# Substitutions at the VH/VL interface with a bacterial DUF1491 domain-containing protein

Target, DUF1491 domain-containing protein: MIIELKSEILINAGIRAAERNFTNAYVTKRGDSEAGAIFVKVDTLDGYAKLFTRNLKYDLINENDVVEFVNLYPDKKLQNIDIDKRITKEIQIDSDCWIVEIEDKEGRNPFQNLNC
Starting binder, an antibody Fv: VH: EVKLVESGGGLVQPGGSLSLSCAASGFIFRAFAMTWVRQPPGKALEWLALIRSKKEGETTEYSASVKGRFTISRDNSQSILYLQMNALRAEDSATYYCTRAYGKSYAVAYWGQGTTLTVSS VL: DIQMTQSPASLSVSVGETVTITCRATKNIGDSVAWYQQKQGRSPQLLVYAADLPFDGVPSRFSGSGSGTQFSLRINSLQSEDFGNYYCQHASPTSSTFGGGTKLEIK

Predicted complex (target, then binder):
């Protein structure tokens, strides 16, 4: 059986995960509640940031029942301005996307593996 | 994972008709535009048709090569995409791919494995 | 109607070289270009969308560039697994056109 998860449910779960870890997280742009793409910026507070999106290859629950977010630039270190330029372009392409911003010195993403 | 499984391909005589279907899973089907793309053996990819999401009215667009002969449709309750093909010609012989757009860019990240249509006498 | 002229039609190169494939649109299409890799017997895989945005999981050696009518896909430090066919696409909400393809062969 395949479980389809709405974007707003994932957003709410991720914000609660950030709260449990005492991590500042906030939605800077709301998207479509059902199917809006989700981008998570993690500002490492040193002029750099990471950008994550929902791993659509693993949208369905695997044997561990986990929804995964993956780093879009896993082998690069990008400045905030470069990440913000990408985010601006994603919004121009798809105004229905969600943007979440997180502040964490260690670059942790509470959204990275969500149990829903 | 997003999963797209095409079926309904086969051998058809010129002038005949065939309906392809695509079973979709792993996403909220009604929320996304869907397309058909084909590839004749050894040749380039060819976009054929799209049908928009339920929110966008399920409106359709067709390439000039198939407009008037092919009809794209969707059953959102069963998560099935269809392509009705009429007045088939030899040049319609190809592998047909069911695809979903990536977000709103309409680039194609999600492809089925394809189903093959052969039109010959 | 918008047509995409892709060049070269084929290319034979060695592992480790840098390759550039180009695509020209008949009208200004902004950044509405995607690039695909298709290996023999497989479905295409998206590499780049919106001219220069990498798709999830695509190695950093692949990069897209261009705007308007001229677009390029660059593959730095070519690997043996990169052989196959490459396609550009004008991707928009109302229509789409693929380029004619580029066959990339490894010497």
């Amino acid at each position: 059986m395949i479980i389809e998860l709405k974007s707003e449910i994932l957003i709410n779960a991720g914000i609660r995960a950030a709260e449990r870890n005492f991590t500042n997280a906030y939605v800077t742009k709301r998207g479509d509640s059902e199917a809006g793409a989700i981008f998570v910026k993690v500002d490492t507070l040193d002029g750099y940031a990471k950008l994550f999106t929902r791993n659509l290859k693993y949208d369905l629950i695997n044997e561990n029942d986990v929804v995964e977010f993956v780093n879009l630039y896993p082998d690069k270190k990008l400045q905030n301005i470069d990440i913000d330029k990408r985010i601006t372009k994603e919004i121009q392409i798809d105004s229905d996307c969600w943007i979440v911003e997180i502040e964490d010195k260690e670059g942790r993403n509470p959204f990275q593996n969500l149990n829903c | 994972e997003v999963k797209l499984v095409e079926s309904g391909g086969g051998l058809v005589q010129p002038g005949g008709s065939l309906s392809l279907s695509c079973a979709a899973s792993g996403f909220i089907f009604r929320a996304f535009a869907m397309t058909w793309v084909r590839q004749p053996p050894g040749k380039a990819l060819e976009w054929l048709a799209l049908i928009r999401s339920k929110k966008e009215g399920e409106t359709t667009e067709y390439s000039a090569s198939v407009k008037g002969r092919f009809t794209i449709s969707r059953d959102n309750s069963q998560s099935i995409l269809y392509l009705q093909m009429n007045a088939l010609r030899a040049e319609d012989s190809a592998t047909y791919y069911c695809t979903r757009a990536y977000g709103k860019s309409y680039a194609v990240a999600y492809w089925g494995q394809g189903t093959t249509l052969t039109v010959s006498s | 109607d918008i047509q995409m002229t892709q060049s070269p039609a084929s290319l034979s190169v060695s592992v480790g070289e840098t390759v550039t494939i180009t695509c020209r649109a008949t009208k200004n299409i902004g950044d509405s270009v995607a690039w695909y890799q298709q290996k023999q017997g497989r479905s295409p895989q998206l590499l780049v969308y919106a001219a220069d945005l990498p798709f999830d999981g695509v190695p950093s050696r692949f990069s897209g560039s261009g705007s308007g009518t001229q677009f390029s896909l660059r593959i730095n430090s070519l690997q043996s697994e990169d052989f196959g066919n490459y396609y550009c696409q004008h991707a928009s909400p109302t229509s789409s056109t693929f380029g004619g393809g580029t066959k990339l062969e490894i010497k």

The site combines strand residues Phe39, Thr53, Arg54 and Val70, helix residues Arg86, Lys89, Glu90 and Ile93, and loops that include Glu4, Lys6, Asp32, Glu34, Leu56, Asp94 and Asp96. Acidic residues dominate the side facing VH, whereas VL meets basic Arg86 and Lys89 beside nonpolar Ile93.

In the starting model, VH Arg30 and Lys55 form salt bridges with target Glu34 and with Asp32 and Asp96. VH Ile28, Phe32 and Tyr110 pack on the target. On VL, Asp31 and Asp52 pair with Lys89, Tyr49 hydrogen-bonds to Arg86 and Glu90, and Leu53 covers Arg86 and Lys89.

All structures and outcomes here are computed, not measured: each binding change reflects how a structure prediction model scores the variant's interface. Numbering runs sequentially along each chain and is not an antibody scheme.

## Trial 1: VH Arg100Tyr / VL Asp52Tyr

The first trial pairs a CDR-H3 substitution with one in CDR-L2. VH Arg100 has no lasting target contact in the baseline, while VL Asp52 forms a salt bridge with target Lys89.

Within the binder, the Arg100Tyr/Asp52Tyr change greatly decreases its predicted affinity for the target. The baseline stays as it is. The variant's modelled pose is too uncertain for its new contacts to be read. A likely contributor is the lost negative charge opposite Lys89, which tyrosine cannot replace, although the pair leaves the two effects unseparated.

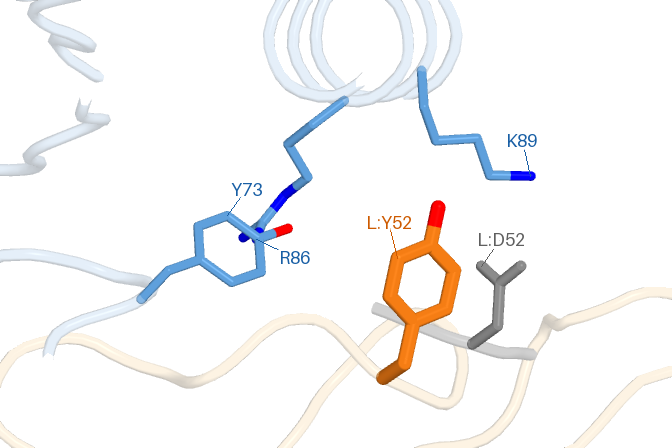
VL Asp52Tyr near target Tyr73, Arg86 and Lys89, with the old side chain in gray, the new one in orange and target residues in blue. The close-ups each come from a single predicted structure, whose polar contacts are dashed; some don't hold up in repeat predictions, and the text doesn't count them.

## Trial 2: VH Phe32Gly / VH Tyr110Leu

Both substitutions reduce aromatic surface on VH. Phe32, in CDR-H1, packs on target Ala35. Tyr110, in CDR-H3, packs on target Leu56.

The consequence for complex formation is predicted to be essentially nil, and the baseline is retained. Neither Gly32 nor Leu110 makes a lasting contact. Elsewhere, VL Phe55 now packs on Leu56, while VL Tyr49 no longer packs on Ile93. The new Phe55 contact may partly compensate for the lost aromatic packing.

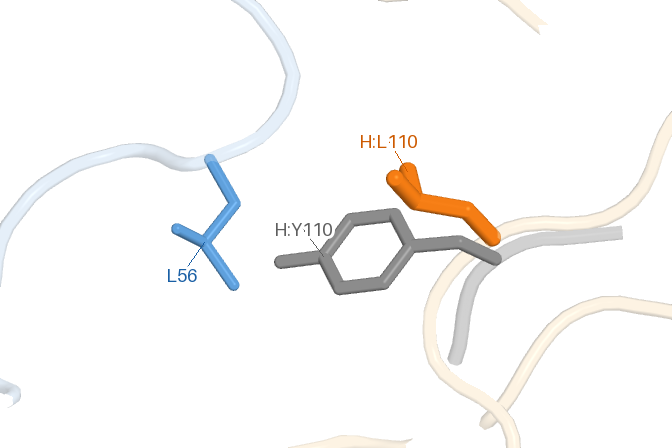
VH Tyr110Leu near target Leu56.

## Trial 3: VL Leu53Arg / VL Pro54Leu

These neighbors sit in CDR-L2. Leu53 packs on target Arg86 and Lys89, and Pro54 makes only slight contact with Tyr73 and Arg86.

In comparison to the baseline, the binder carrying Leu53Arg/Pro54Leu shows a large predicted loss of affinity for the target. It is not carried forward, and its pose is again too uncertain to describe new contacts. The likely difficulty is charge: Arg53 adds a positive group where the target already presents Arg86 and Lys89. Any share due to Leu54 remains unresolved.

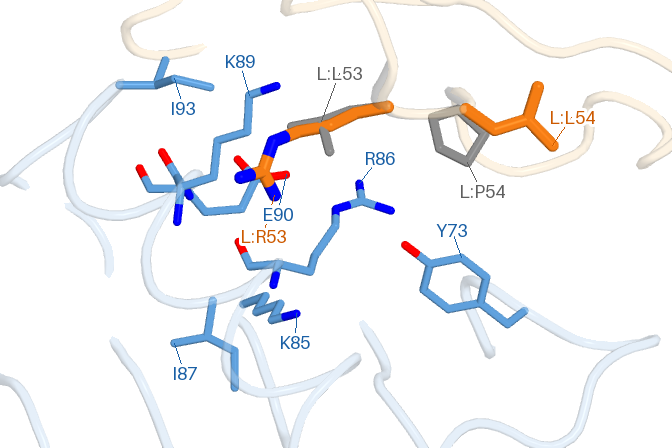
VL Leu53Arg/Pro54Leu, laid onto the earlier design's pose, near target residues including Tyr73, Arg86, Lys89 and Ile93.

## Trial 4: VL Leu53Met / VL Asp56Ala

CDR-L2 is changed again. Leu53 still covers Arg86 and Lys89, while Asp56 lightly touches target Asn55, Val70 and Leu72.

Within the binder, the Leu53Met/Asp56Ala change increases its predicted affinity for the target, and both substitutions enter the baseline. Met53 packs on Arg86, Lys89, Glu90 and Ile93. Ala56 makes light contact with Thr53, Val70 and Leu72. An uncharged residue at position 56 probably suits nonpolar Val70 and Leu72 better than aspartate, but the pair does not show which substitution matters.

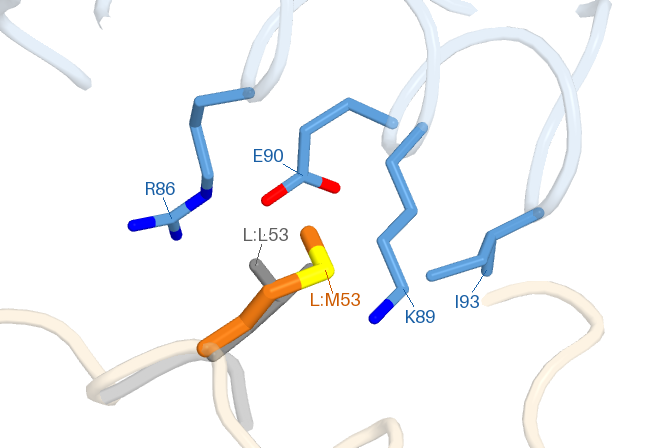
VL Leu53Met near target Arg86, Lys89, Glu90 and Ile93.

## Trial 5: VH Arg30Leu / VL Tyr49His

VH Arg30, in CDR-H1, forms a salt bridge with target Glu34. VL Tyr49, a framework residue, hydrogen-bonds to Arg86 and Glu90 and packs on Glu90.

The consequence for complex formation is a large predicted loss, so the baseline keeps Arg30 and Tyr49. Leu30 has no lasting contact, and His49 merely grazes Arg86, Glu90 and Ile93. VH Ile28 also stops packing on Lys6. Leucine cannot replace arginine's charge opposite Glu34, which plausibly contributes alongside the lost tyrosine hydrogen bonds.

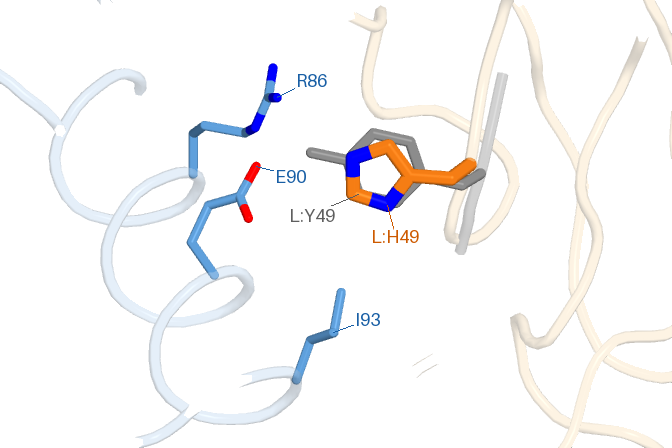
VL Tyr49His near target Arg86, Glu90 and Ile93.

## Trial 6: VH Ile28Phe / VL Phe55Tyr

VH Ile28, in CDR-H1, packs on target Lys6 and Glu34. VL Phe55, in CDR-L2, lightly touches Leu72.

In comparison to the baseline, the binder carrying Ile28Phe/Phe55Tyr shows a predicted loss of affinity for the target, and the baseline is unchanged. Phe28 packs on Glu4 as well as Lys6 and Glu34, and Tyr55 touches both Leu56 and Leu72. The one listed loss is VH Val2 packing on Leu56. Since local contact broadens, the contacts do not adequately explain the decline.

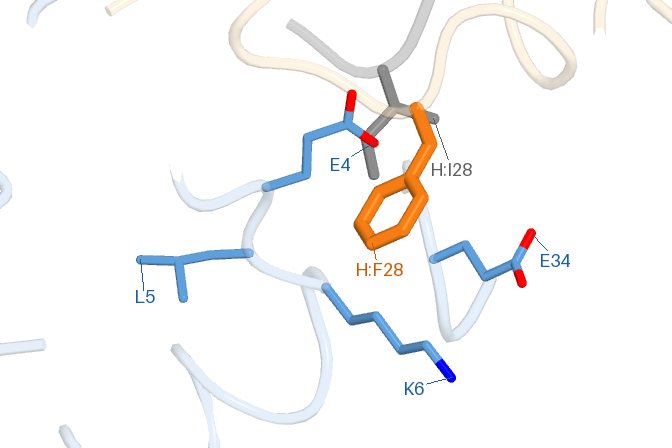
VH Ile28Phe near target Glu4, Leu5, Lys6 and Glu34.

## Trial 7: VH Ile28Met / VH Gly103Ile

The baseline again has Ile28 against Lys6 and Glu34. Gly103, in CDR-H3, makes slight contact with target Asp94.

Within the binder, the Ile28Met/Gly103Ile change decreases its predicted affinity for the target, and neither substitution is kept. Met28 packs only on Glu34. Ile103 packs on Ala37 and Asp94, while Val2 loses Leu56. The larger side chain at position 103 may disturb the surrounding fit despite its added contact, but the pair cannot establish this.

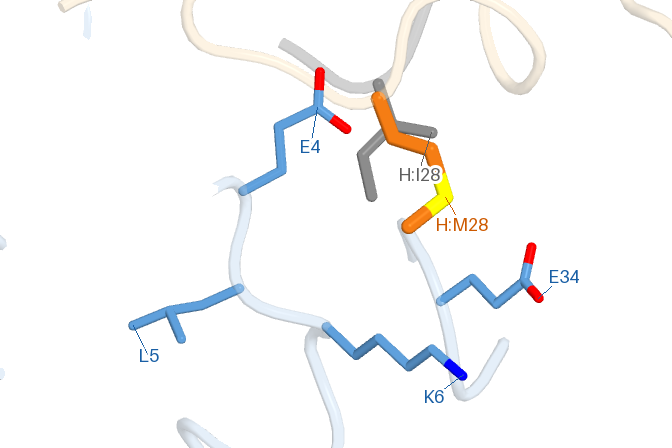
VH Ile28Met near target Glu4, Leu5, Lys6 and Glu34.

## Trial 8: VH Tyr110Leu

This CDR-H3 substitution, seen earlier beside Phe32Gly, now stands alone on a baseline carrying Met53 and Ala56. Tyr110 makes only slight contact with target Leu56.

The consequence for complex formation is a predicted gain, and Leu110 joins the baseline. Leu110 itself has no lasting contact, but the whole pose shifts. VH Gly26 forms backbone-to-backbone hydrogen bonds with Ile3 and Glu4, and Phe27 packs on Glu4. In exchange, Val2 loses Leu56 and Ile28 loses Glu34. The benefit therefore appears indirect, with the smaller residue perhaps permitting a better overall placement.

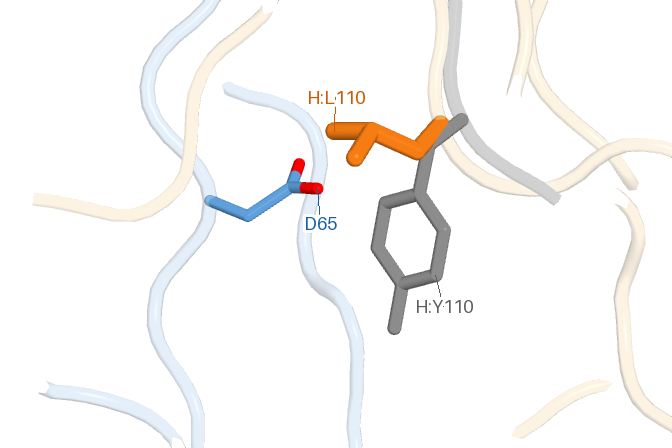
VH Tyr110Leu near target Asp65, with the old binder laid onto the new pose.

## Trial 9: VL Asp31Glu / VL Met53Leu

VL Asp31, in CDR-L1, forms a salt bridge with target Lys89 and packs on it. Met53 spans Arg86, Lys89, Glu90 and Ile93; replacing it restores the starting leucine.

In comparison to the baseline, the binder carrying Asp31Glu/Met53Leu shows a predicted gain in affinity for the target, and both substitutions are carried forward. Glu31 keeps the salt bridge, Leu53 packs on Arg86 and Lys89, and VH Ile28 regains Glu34. Glutamate preserves the charge that suits Lys89 while adding length, but its contribution is not isolated from that of Leu53.

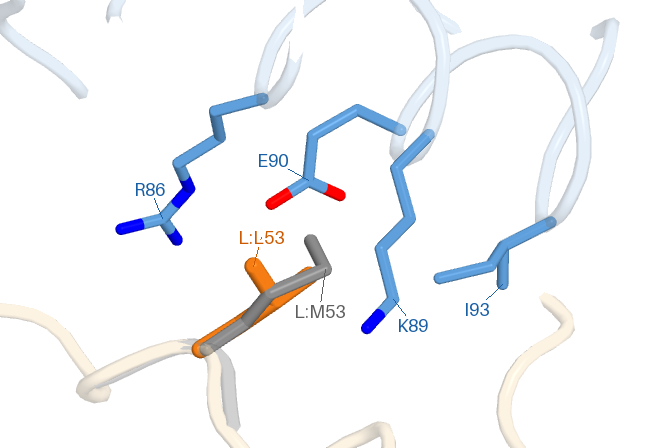
VL Met53Leu near target Arg86, Lys89, Glu90 and Ile93.

## Trial 10: VL Pro54Arg

Pro54, in CDR-L2, packs on target Tyr73, and its backbone hydrogen-bonds to Arg86.

Within the binder, the Pro54Arg change leaves its predicted affinity for the target about the same, and proline remains in the baseline. The backbone bond to Arg86 persists, and the Arg54 side chain adds a hydrogen bond to the backbone of Leu72. VH Val2 gains Leu56 and VL Ala50 gains Ile93, while VH Tyr102 loses Leu56 and VL Ser60 stops packing on Asp75. These gains and losses plausibly offset one another.

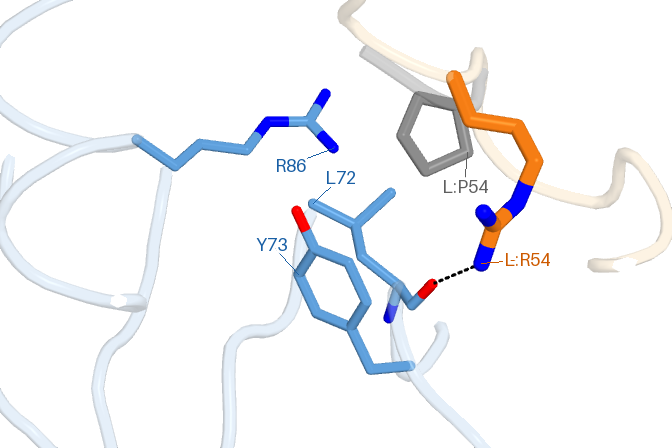
VL Pro54Arg near target Leu72, Tyr73 and Arg86.

## Trial 11: VH Tyr102Met / VL Glu31Ser

VH Tyr102, in CDR-H3, packs on target Leu56. VL Glu31 forms the salt bridge with Lys89.

The consequence for complex formation is predicted to be negligible, and the baseline stands. Met102 has no lasting contact, and Ser31 only brushes Lys89. VL Ala50 gains Ile93, but VH Lys55 loses its salt bridge with Asp96 and VL Ser60 stops packing on Asp75. VL Asp52 still supplies a negative charge to Lys89, which may cushion the loss of Glu31.

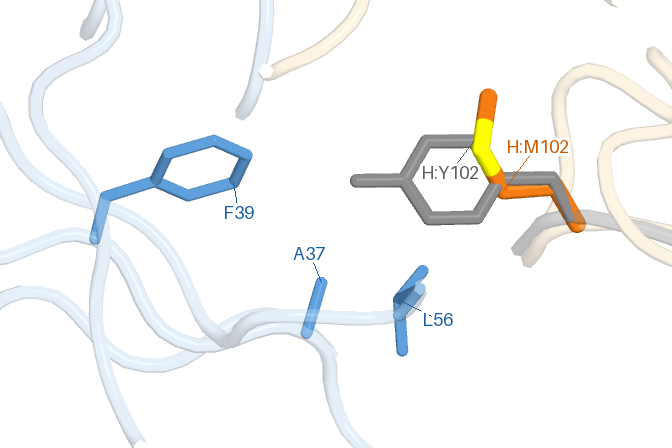
VH Tyr102Met near target Ala37, Phe39 and Leu56.

## Trial 12: VH Arg100Leu / VL Ala56Glu

In the current pose, VH Arg100 forms a salt bridge with target Glu4. VL Ala56 lightly touches Thr53, Arg54, Lys57, Val70 and Leu72.

In comparison to the baseline, the binder carrying Arg100Leu/Ala56Glu shows a predicted loss of affinity for the target, so neither substitution is adopted. Leu100 makes no lasting contact. Glu56 packs on Asn55 and Leu56, and its side chain hydrogen-bonds to the backbone of Leu56. However, VH Gly26 loses its bonds to Ile3 and Glu4, and Lys55 loses Asp96. Removing the positive charge opposite Glu4 probably contributes.

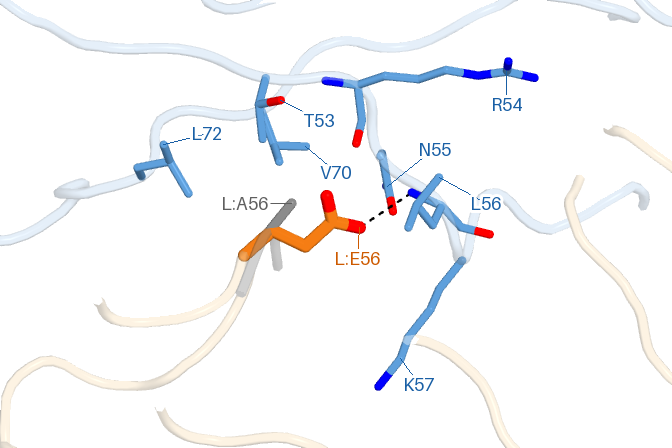
VL Ala56Glu near target residues including Thr53, Leu56, Val70 and Leu72.

## Trial 13: VL Phe55Ile

Phe55, in CDR-L2, makes slight contact with target Leu56 and Leu72.

Within the binder, the Phe55Ile change does not appreciably alter its predicted affinity for the target, and phenylalanine stays. Ile55 makes the same slight contacts. Both side chains are nonpolar, which fits the small effect beside two leucines.

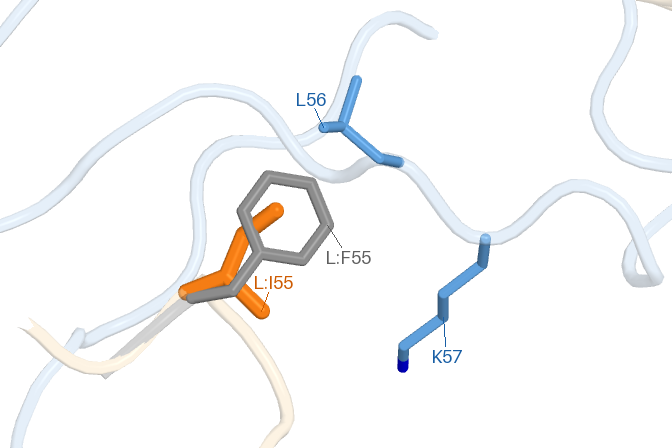
VL Phe55Ile near target Leu56 and Lys57.

## Trial 14: VL Gly30Lys / VL Ala56Asp

Gly30, in CDR-L1, has no lasting target contact. Ala56 lightly touches the strand residues and Lys57; its replacement restores the starting aspartate.

The consequence for complex formation is a large predicted loss, and the baseline is unchanged. Lys30 gains no lasting contact, while Asp56 packs on Val70. VH Gly26 loses its hydrogen bonds to Ile3 and Glu4, and Phe27 loses Glu4. A charged aspartate against nonpolar Val70 is a plausible liability, though Lys30 may also contribute.

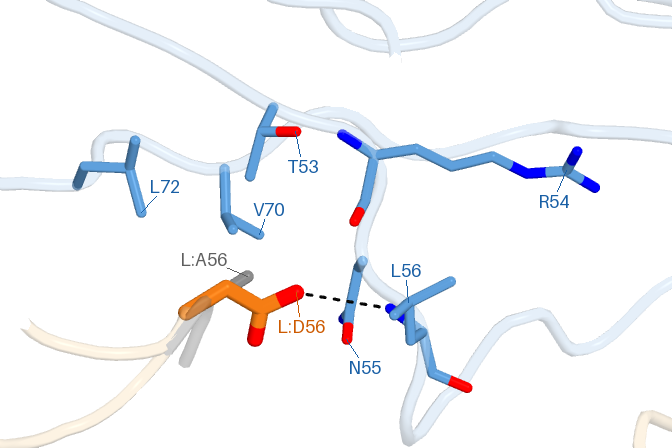
VL Ala56Asp near target residues including Thr53, Leu56, Val70 and Leu72.

## Final design

The best design overall is the baseline established in trial 9. It differs from the start by VH Tyr110Leu, VL Asp31Glu and VL Asp56Ala, and its predicted affinity is much higher. The model is confident in this interface, but actual binding remains unknown.

Final binder, VH and VL: VH: EVKLVESGGGLVQPGGSLSLSCAASGFIFRAFAMTWVRQPPGKALEWLALIRSKKEGETTEYSASVKGRFTISRDNSQSILYLQMNALRAEDSATYYCTRAYGKSYAVALWGQGTTLTVSS VL: DIQMTQSPASLSVSVGETVTITCRATKNIGESVAWYQQKQGRSPQLLVYAADLPFAGVPSRFSGSGSGTQFSLRINSLQSEDFGNYYCQHASPTSSTFGGGTKLEIK

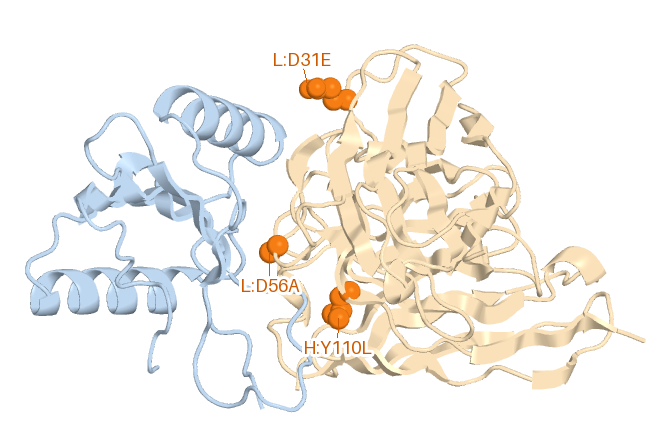
The whole final complex, with the target in pale blue, the binder in pale orange and side chains that differ from the start as orange spheres.

## What this target wants from a binder

The predictions favor positive VH side chains facing the target's acidic loops: Arg30 toward Glu34, Lys55 toward Asp32 and Asp96, and Arg100 toward Glu4. Replacing Arg30 or Arg100 accompanies losses, though always within pairs. Lys55 is never tested directly.

On VL, they favor acidic residues near Lys89. Asp52 is the safer one to keep, whereas position 31 tolerates serine in one paired trial. Tyr49 merits retention for its hydrogen bonds to Arg86 and Glu90. Position 53 accepts leucine or methionine, but arginine there coincides with a large loss. Position 54 tolerates arginine.

Small, uncharged alanine is favored at VL position 56; both acidic replacements accompany losses, again in pairs. Position 55 accepts phenylalanine or isoleucine. On VH, Ile28 is best left alone on present evidence, and leucine at position 110 helps when tested singly, apparently through the pose rather than direct contact. A new contact alone is thus a poor guide: it must not cost the charge pairs or the VH Gly26 backbone bonds.